Researcher: What surface does this minibinder cover on EMBRYO DEFECTIVE 3141, from Pentapetalae?

Target: MLPVCSWIEVNKRSHVFLSGDKSHVQTNEIYRKVDSLVYQISKRGYVLEEKILLPDVDEQEHRVLLYHSEKLSVAFGLLNTMNKSPLQIMQSHRICNDCHNAIKLIALVTRREIVMRDASRFHHFKHGSCSCGDYW

Starting binder: NEEDEELLKLLEKVKKEASKEALEYIKNMDVKDIAQMFKFYMFAEVKLLKKNTKDEKEKKLLDELYEYIDEHKDEFAEEFMKKVEEIKKKLQ

Co-folded model of the target and the binder:
């Protein structure tokens, strides 16, 4: 069974992220970008899912819950590509509710189109909405 | 040599698992999308294998395999797509 991960190709190089992944050379930059994006979208109504705030979760589990593969790949793409074409991301599993909500607002605040695909679904995030109509 | 033989065995395992996953969607997916899924599944399988091992030599070998696949991914996808085209003909 495949792990929960995301893939993005930039300049012909493949970048794969597991949730909570710290193995990338740009990890610190990517995590700071995620934090910045979360701050920006919180001003537009994004609310972090309450179960993530449980106080008895250790740091590694907290990192995996907060930094899903979806968010890491989007942040990487925004950092490393020009604003000319949509980000193209493959996801191994169904996009979770939290990330779907976050990415809609990320597309709004960054004015970036984001296409995220899994084996059965296509999500085109643009202007704060998704092509799926929030039904996936 | 011994490392090259081990790398080739891992590559064939990765291709086999990626092929199995991508073929699940052959009826429902455009040819171009299946090729992209196959490439992604190869990288996902390498990441899974790396996650499941504690052997530092194997981890290094899997890092090498990742780079080898990334360098040759379009070639591997093309090879896989020949099989997909054959299967699609039989289904139509």
């Amino acid at each position: 069974m495949l792990p929960v991960c995301s893939w993005i190709e930039v300049n012909k190089r493949s970048h794969v992220f597991l949730s909570g992944d710290k193995s990338h050379v740009q990890t610190n930059e990517i995590y700071r970008k995620v934090d910045s994006l979360v701050y920006q979208i919180s001003k537009r109504g994004y609310v972090l899912e309450e179960k993530i705030l449980l106080p008895d979760v250790d740091e590694q589990e907290h990192r995996v819950l907060l930094y899903h593969s979806e968010k890491l790949s989007v942040a990487f793409g925004l950092l490393n590509t020009m604003n000319k074409s949509p980000l193209q991301i493959m996801q191994s599993h169904r996009i979770c509710n939290d990330c779907h909500n976050a990415i809609k607002l990320i597309a709004l605040v960054t004015r970036r189109e984001i296409v995220m695909r899994d084996a059965s679904r296509f999500h085109h995030f643009k202007h704060g909405s998704c092509s799926c109509g929030d039904y996936w | 040599n011994e490392e090259d033989e081990e790398l080739l065995k891992l590559l064939e395992k990765v291709k086999k698992e990626a092929s199995k996953e991508a073929l699940e969607y052959i009826k429902n997916m455009d040819v171009k999308d299946i090729a992209q899924m196959f490439k992604f599944y190869m990288f996902a399988e390498v990441k899974l294998l790396k996650k499941n091992t504690k052997d530092e030599k194997e981890k290094k070998l899997l890092d090498e395999l990742y780079e080898y696949i990334d360098e040759h991914k379009d070639e591997f996808a093309e090879e896989f797509m020949k099989k997909v085209e054959e299967i699609k003909k039989k289904l139509q």

Modeller: It covers strands bearing the target's Trp7, Ser14, Val16 and Met90, plus loops bearing Leu2 and Ala119. The binder's second helix supplies most contacts, flanked by the first and third. All structures and binding effects here are computed predictions, not measurements.

Researcher: The first round is F40Q+F43T. Binder Phe40 lies against target Cys5 to Trp7 and Met90 to Ser92, and Phe43 against Trp7, Ser14 and Val16. What happens?

Modeller: Predicted affinity falls sharply, with no reliable binding geometry. Smaller, polar side chains probably cover this largely nonpolar patch poorly.

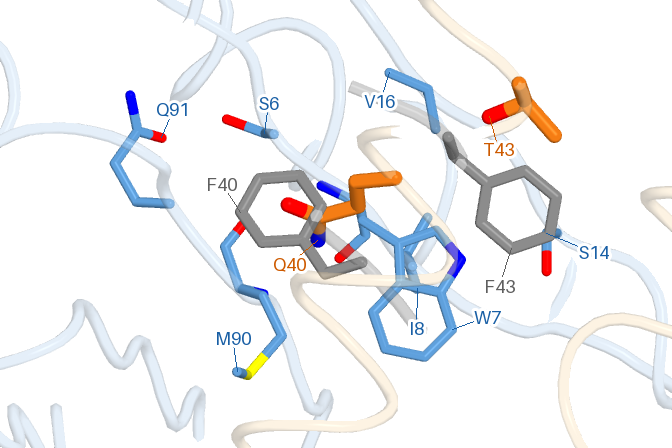
F40Q+F43T overlaid on the earlier pose near Trp7, Val16 and Met90, with old side chains gray, new ones orange and target residues blue. Only one of the repeated predictions is pictured each time, with dashes for its possible hydrogen bonds; the text goes by what most predictions agree on, which may be fewer bonds.

Researcher: What about Y25K+E45L? In the binder, Tyr25 rests on target Ala119 and Glu45 grazes Leu2.

Modeller: The pair is predicted to be neutral and is not kept. Lys25 still meets target Ala119, and Leu45 settles against Leu2. Position 25 may not need a ring.

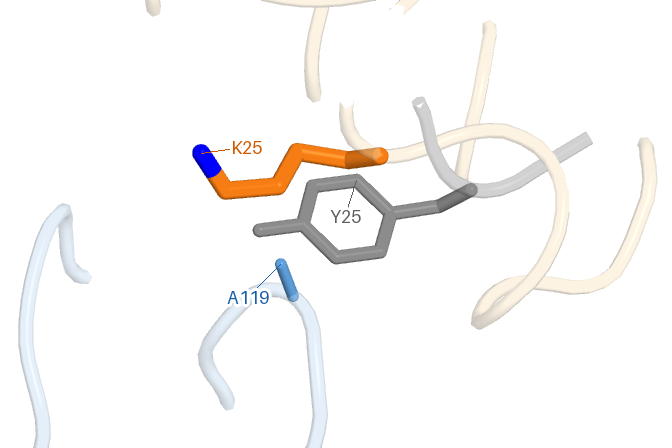
Y25K beside target Ala119.

Researcher: And M29F+F43W? Met29, in a binder loop, touches target Ala119, while Phe43 covers Trp7, Ser14 and Val16.

Modeller: This is predicted to be very harmful. The binder's placement becomes uncertain, perhaps because one of the larger rings cannot fit.

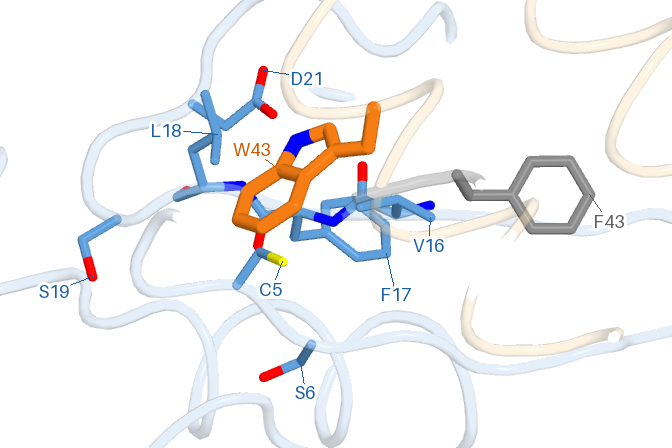
F43W overlaid on the earlier pose near target Val16, Phe17 and Leu18.

Researcher: F40L+K47F changes the binder's ring by target Trp7 and its lysine on target Val16.

Modeller: Predicted affinity is far lower, and no dependable pose emerges. Leucine is hydrophobic but may lack the ring's broad face, though Phe47 could also be responsible.

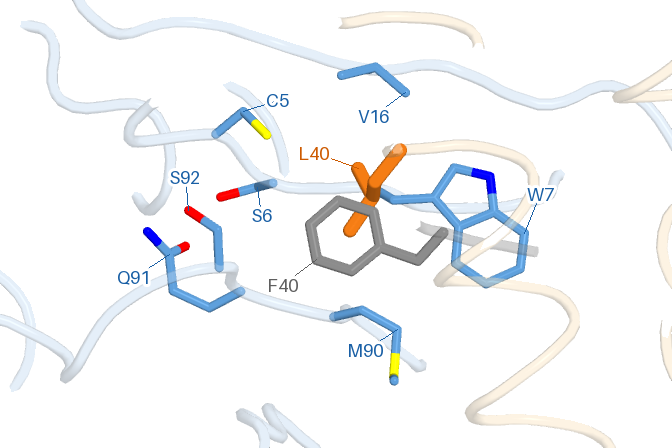
F40L overlaid on the earlier pose near target Cys5, Trp7 and Met90.

Researcher: How does Q36M+F40Q fare? Binder Gln36 only brushes target Trp7 and Met90, which Phe40 also contacts.

Modeller: It is expected to hurt badly, leaving the complex ill defined. A nearby methionine apparently cannot make up for the lost ring.

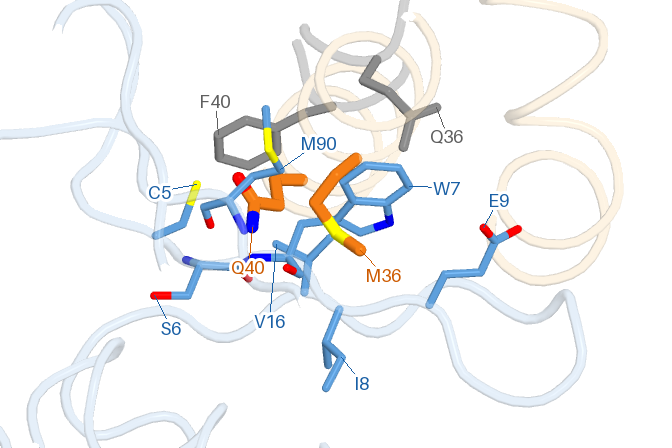
Q36M+F40Q overlaid on the earlier pose near target Trp7 and Met90.

Researcher: Q36E+A44Y alters that same glutamine and binder Ala44, which lightly touches target Leu2, Pro3 and Cys5.

Modeller: Predicted affinity falls steeply, without a trustworthy pose. Tyrosine may be too bulky there, or the new charge may suit the nonpolar patch poorly.

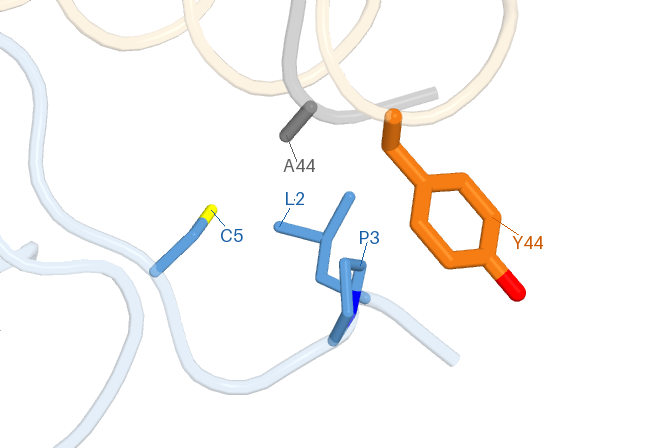
A44Y overlaid on the earlier pose near target Leu2, Pro3 and Cys5.

Researcher: What of K47L+L48F? Binder Lys47 leans on target Val16, and Leu48 on Pro3.

Modeller: The pair is predicted to be strongly deleterious, and the binder finds no convincing position. Losing the lysine's charge or crowding target Pro3 might explain it.

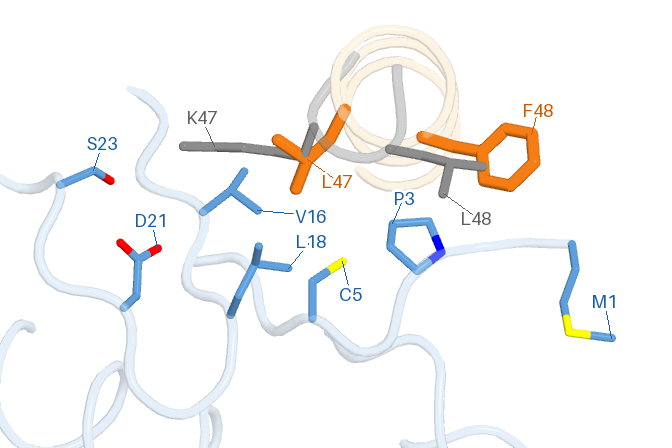
K47L+L48F near target Pro3, Val16 and Asp21.

Researcher: Next is Y25F+D70N. Binder Tyr25 touches target Ala119, while Asp70 forms a salt bridge with Arg13 and hydrogen bonds to Ser14's side chain and backbone.

Modeller: Predicted affinity is much lower. Phe25 retains its contact, but Asn70 loses the salt bridge and the side-chain hydrogen bond, a plausible cause. Binder Lys47 gains polar contacts with target Val16, Asp21 and Ser23, evidently too little to compensate.

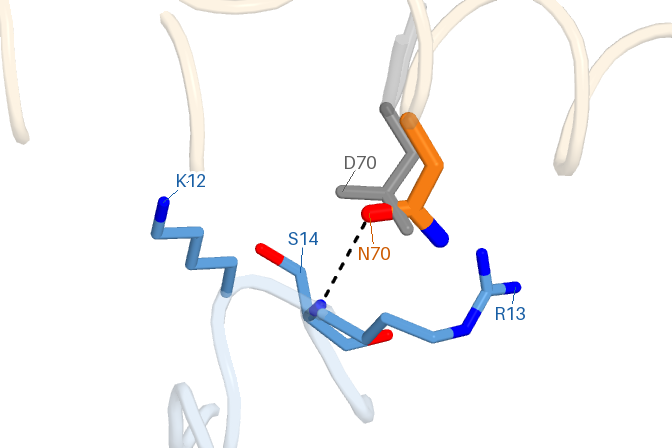
D70N beside target Lys12, Arg13 and Ser14.

Researcher: And F40Y+L48F, at the binder's contacts with target Trp7 and Pro3?

Modeller: A large loss of affinity is predicted, with no secure pose. The added hydroxyl may not fit, but L48F also appeared in an earlier losing pair, so the cause is ambiguous.

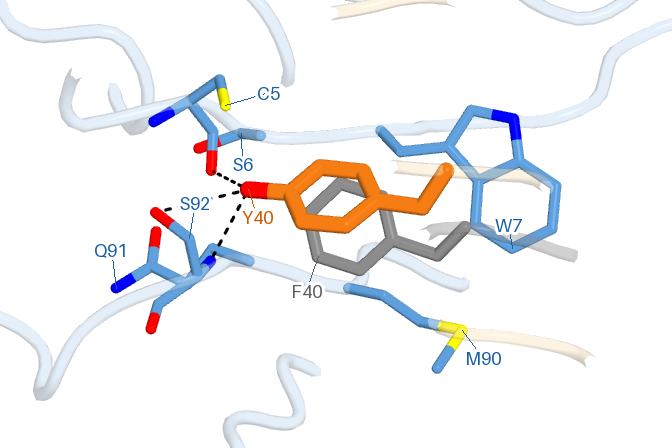
F40Y among target Cys5, Trp7, Met90 and Ser92.

Researcher: Consider D70R+K73R. Binder Asp70 pairs with target Arg13, while Lys73 pairs with Glu9 and hydrogen bonds to Lys12's backbone.

Modeller: Predicted affinity falls a long way, and the arrangement is unresolved. Arg70 would bring positive charge toward target Arg13 and probably disrupt the Ser14 bonds.

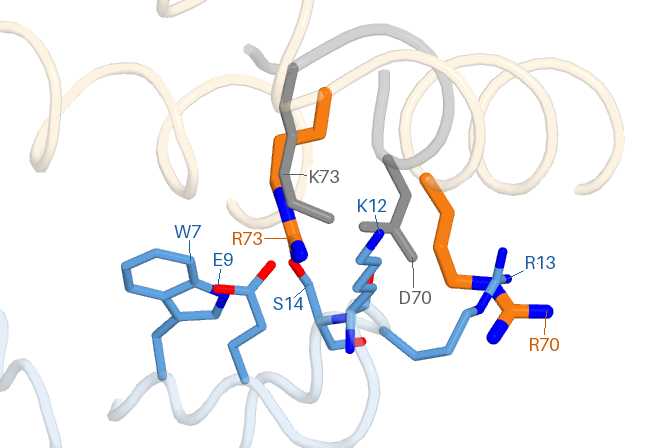
D70R+K73R overlaid on the earlier pose near target Glu9, Arg13 and Ser14.

Researcher: What does Y41L+Y66S do? Binder Tyr41 contacts target Leu2, while Tyr66 touches Val16 and hydrogen bonds to Ser14's backbone.

Modeller: It is expected to hurt greatly. Leu41 still meets target Leu2, but Ser66 makes no lasting contact, probably being too short. Binder Tyr25 also leaves target Ala119.

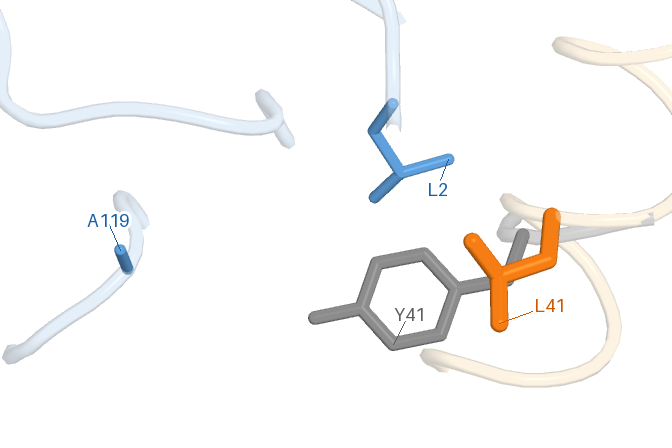
Y41L near target Leu2 and Ala119.

Researcher: How about D4S+E21L? Binder Asp4 has no persistent target contact, and Glu21 lies against target Leu2.

Modeller: Predicted affinity rises, making this the running best. Ser4 stays off the interface, while Leu21 gives target Leu2 a nonpolar partner, the likelier reason, though neither mutation is tested alone. Binder Lys47 also gains a salt bridge with target Asp21 and a hydrogen bond to Ser23.

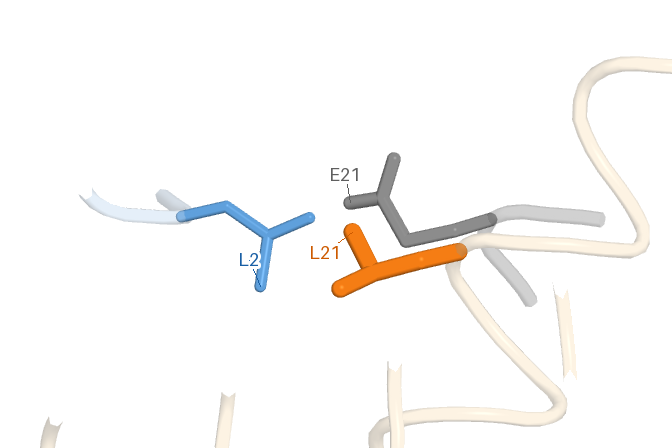
E21L beside target Leu2.

Researcher: On that background comes M37F+F43L. Binder Met37 now touches target Met90, and Phe43 covers Trp7, Ser14 and Val16.

Modeller: Predicted affinity is higher, and both mutations join the running best. Phe37 spans target Met90, Arg117, Asp118 and Ala119, while Leu43 only skims its old partners. The broader ring at 37 may outweigh that loss. Binder Asp70 also gives up its salt bridge with target Arg13 and sits near the like-charged Glu9, so that bridge seems dispensable.

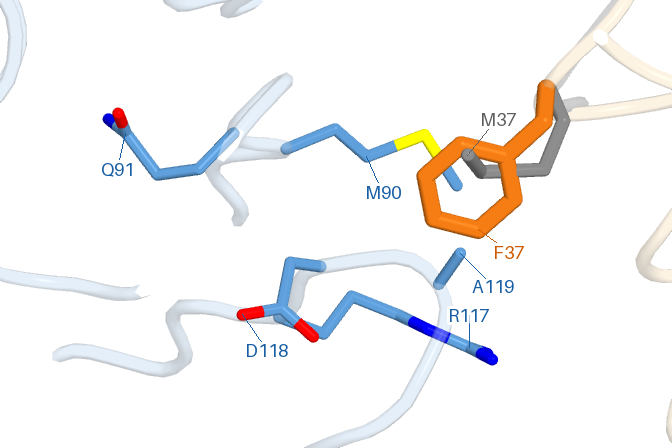
M37F among target Met90, Arg117, Asp118 and Ala119.

Researcher: Then F37R+D70L? It replaces that ring and the binder aspartate bonded to target Ser14.

Modeller: This is predicted to be highly deleterious, and the binder shifts. Arg37 touches target Trp7 and hydrogen bonds to the Gln91 and Asp118 backbones, but approaches the positive Arg117. Leu70 cannot bond to Ser14. Both the repulsion and the lost bonds probably contribute.

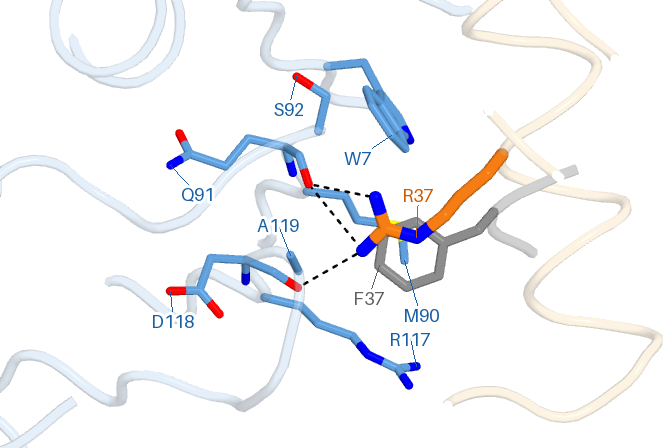
F37R near target Trp7, Gln91, Arg117 and Asp118.

Researcher: What about F37K+A44R? Binder Phe37 spans target Met90 and Arg117 to Ala119, and Ala44 now contacts Leu2.

Modeller: Predicted affinity is far lower, with no credible docking. Lysine may be repelled by target Arg117, and arginine may overfill the alanine's space.

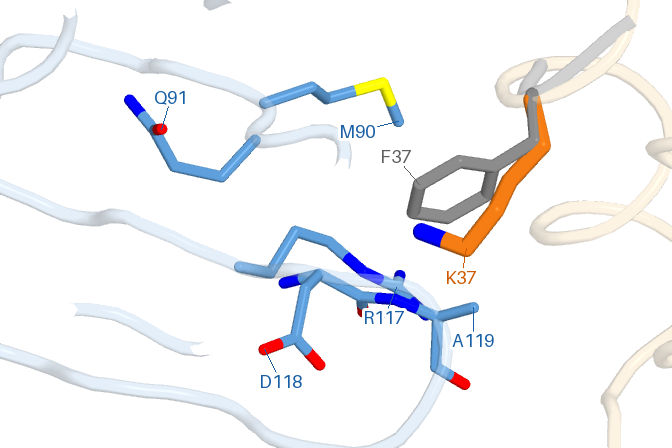
F37K overlaid on the earlier pose near target Met90 and Arg117.

Researcher: And F40I+D70N, changing the binder's ring by target Trp7 and its aspartate at Ser14?

Modeller: The pair is predicted to be very harmful. Ile40 reaches only target Trp7 and Val16, and Asn70 touches Arg13 but keeps only the backbone bond to Ser14. The binder moves, losing Asp33's salt bridge to target Arg117, which suggests the ring helps hold it in place.

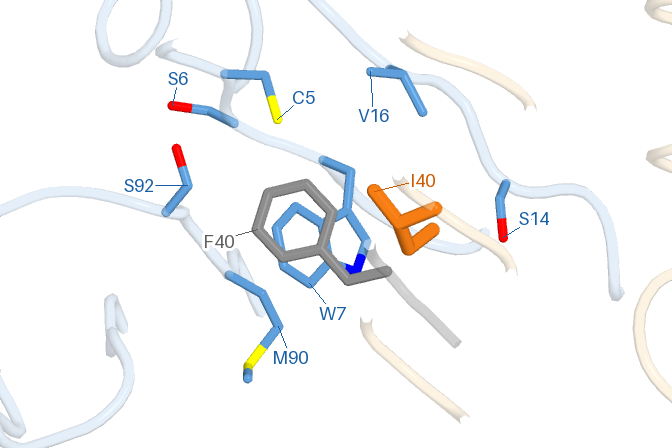
F40I near target Trp7, Val16 and Met90.

Researcher: What follows from K47A+K73E? Binder Lys47 engages target Val16, Asp21 and Ser23, while Lys73 touches Trp7 and pairs with Glu9.

Modeller: Predicted affinity falls, though less drastically. Ala47 hardly reaches target Val16, and Glu73 puts negative charge beside Glu9. Losing both salt bridges is the likely reason.

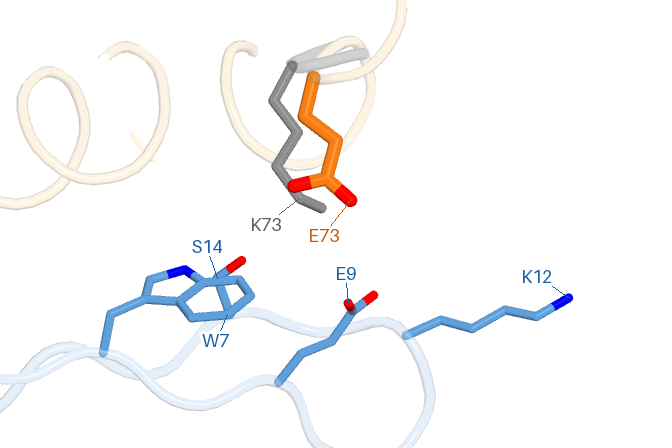
K73E near target Trp7, Glu9 and Lys12.

Researcher: Which design is best overall?

Modeller: The one carrying D4S+E21L+M37F+F43L, with a confidently modelled interface and much higher predicted affinity than the start.

Final binder: NEESEELLKLLEKVKKEASKLALEYIKNMDVKDIAQFFKFYMLAEVKLLKKNTKDEKEKKLLDELYEYIDEHKDEFAEEFMKKVEEIKKKLQ

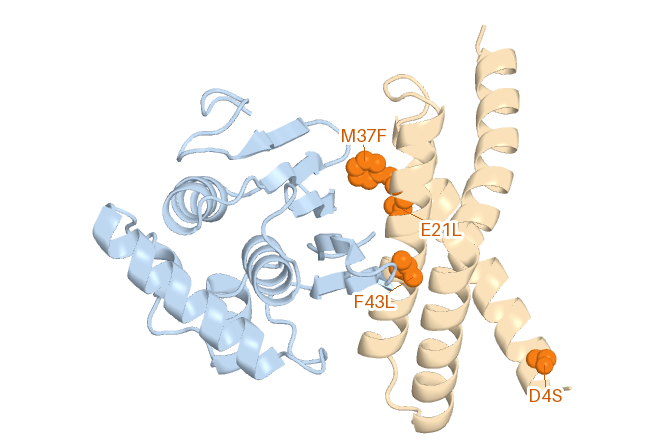
The final complex, with the target pale blue, the binder pale orange and side chains changed from the start as orange spheres.

Researcher: So what does this target want from a binder?

Modeller: The predictions favor a hydrophobic center, with binder Phe40 over target Trp7 and Met90, and Phe37 between Met90 and Ala119. They favor Leu21 against target Leu2 and a small residue at 44, while tolerating leucine at 43 and lysine at 25.

Around that center they favor polar partners: binder Tyr66 and Asp70 for target Ser14, and Lys47 and Lys73 for the acidic Asp21 and Glu9. They disfavor replacing Phe40 or Asp70, positive charge at 37, extra bulk at 43, 44 or 48, and acid at 73. Since the mutations all come in pairs, each single-position preference remains an inference.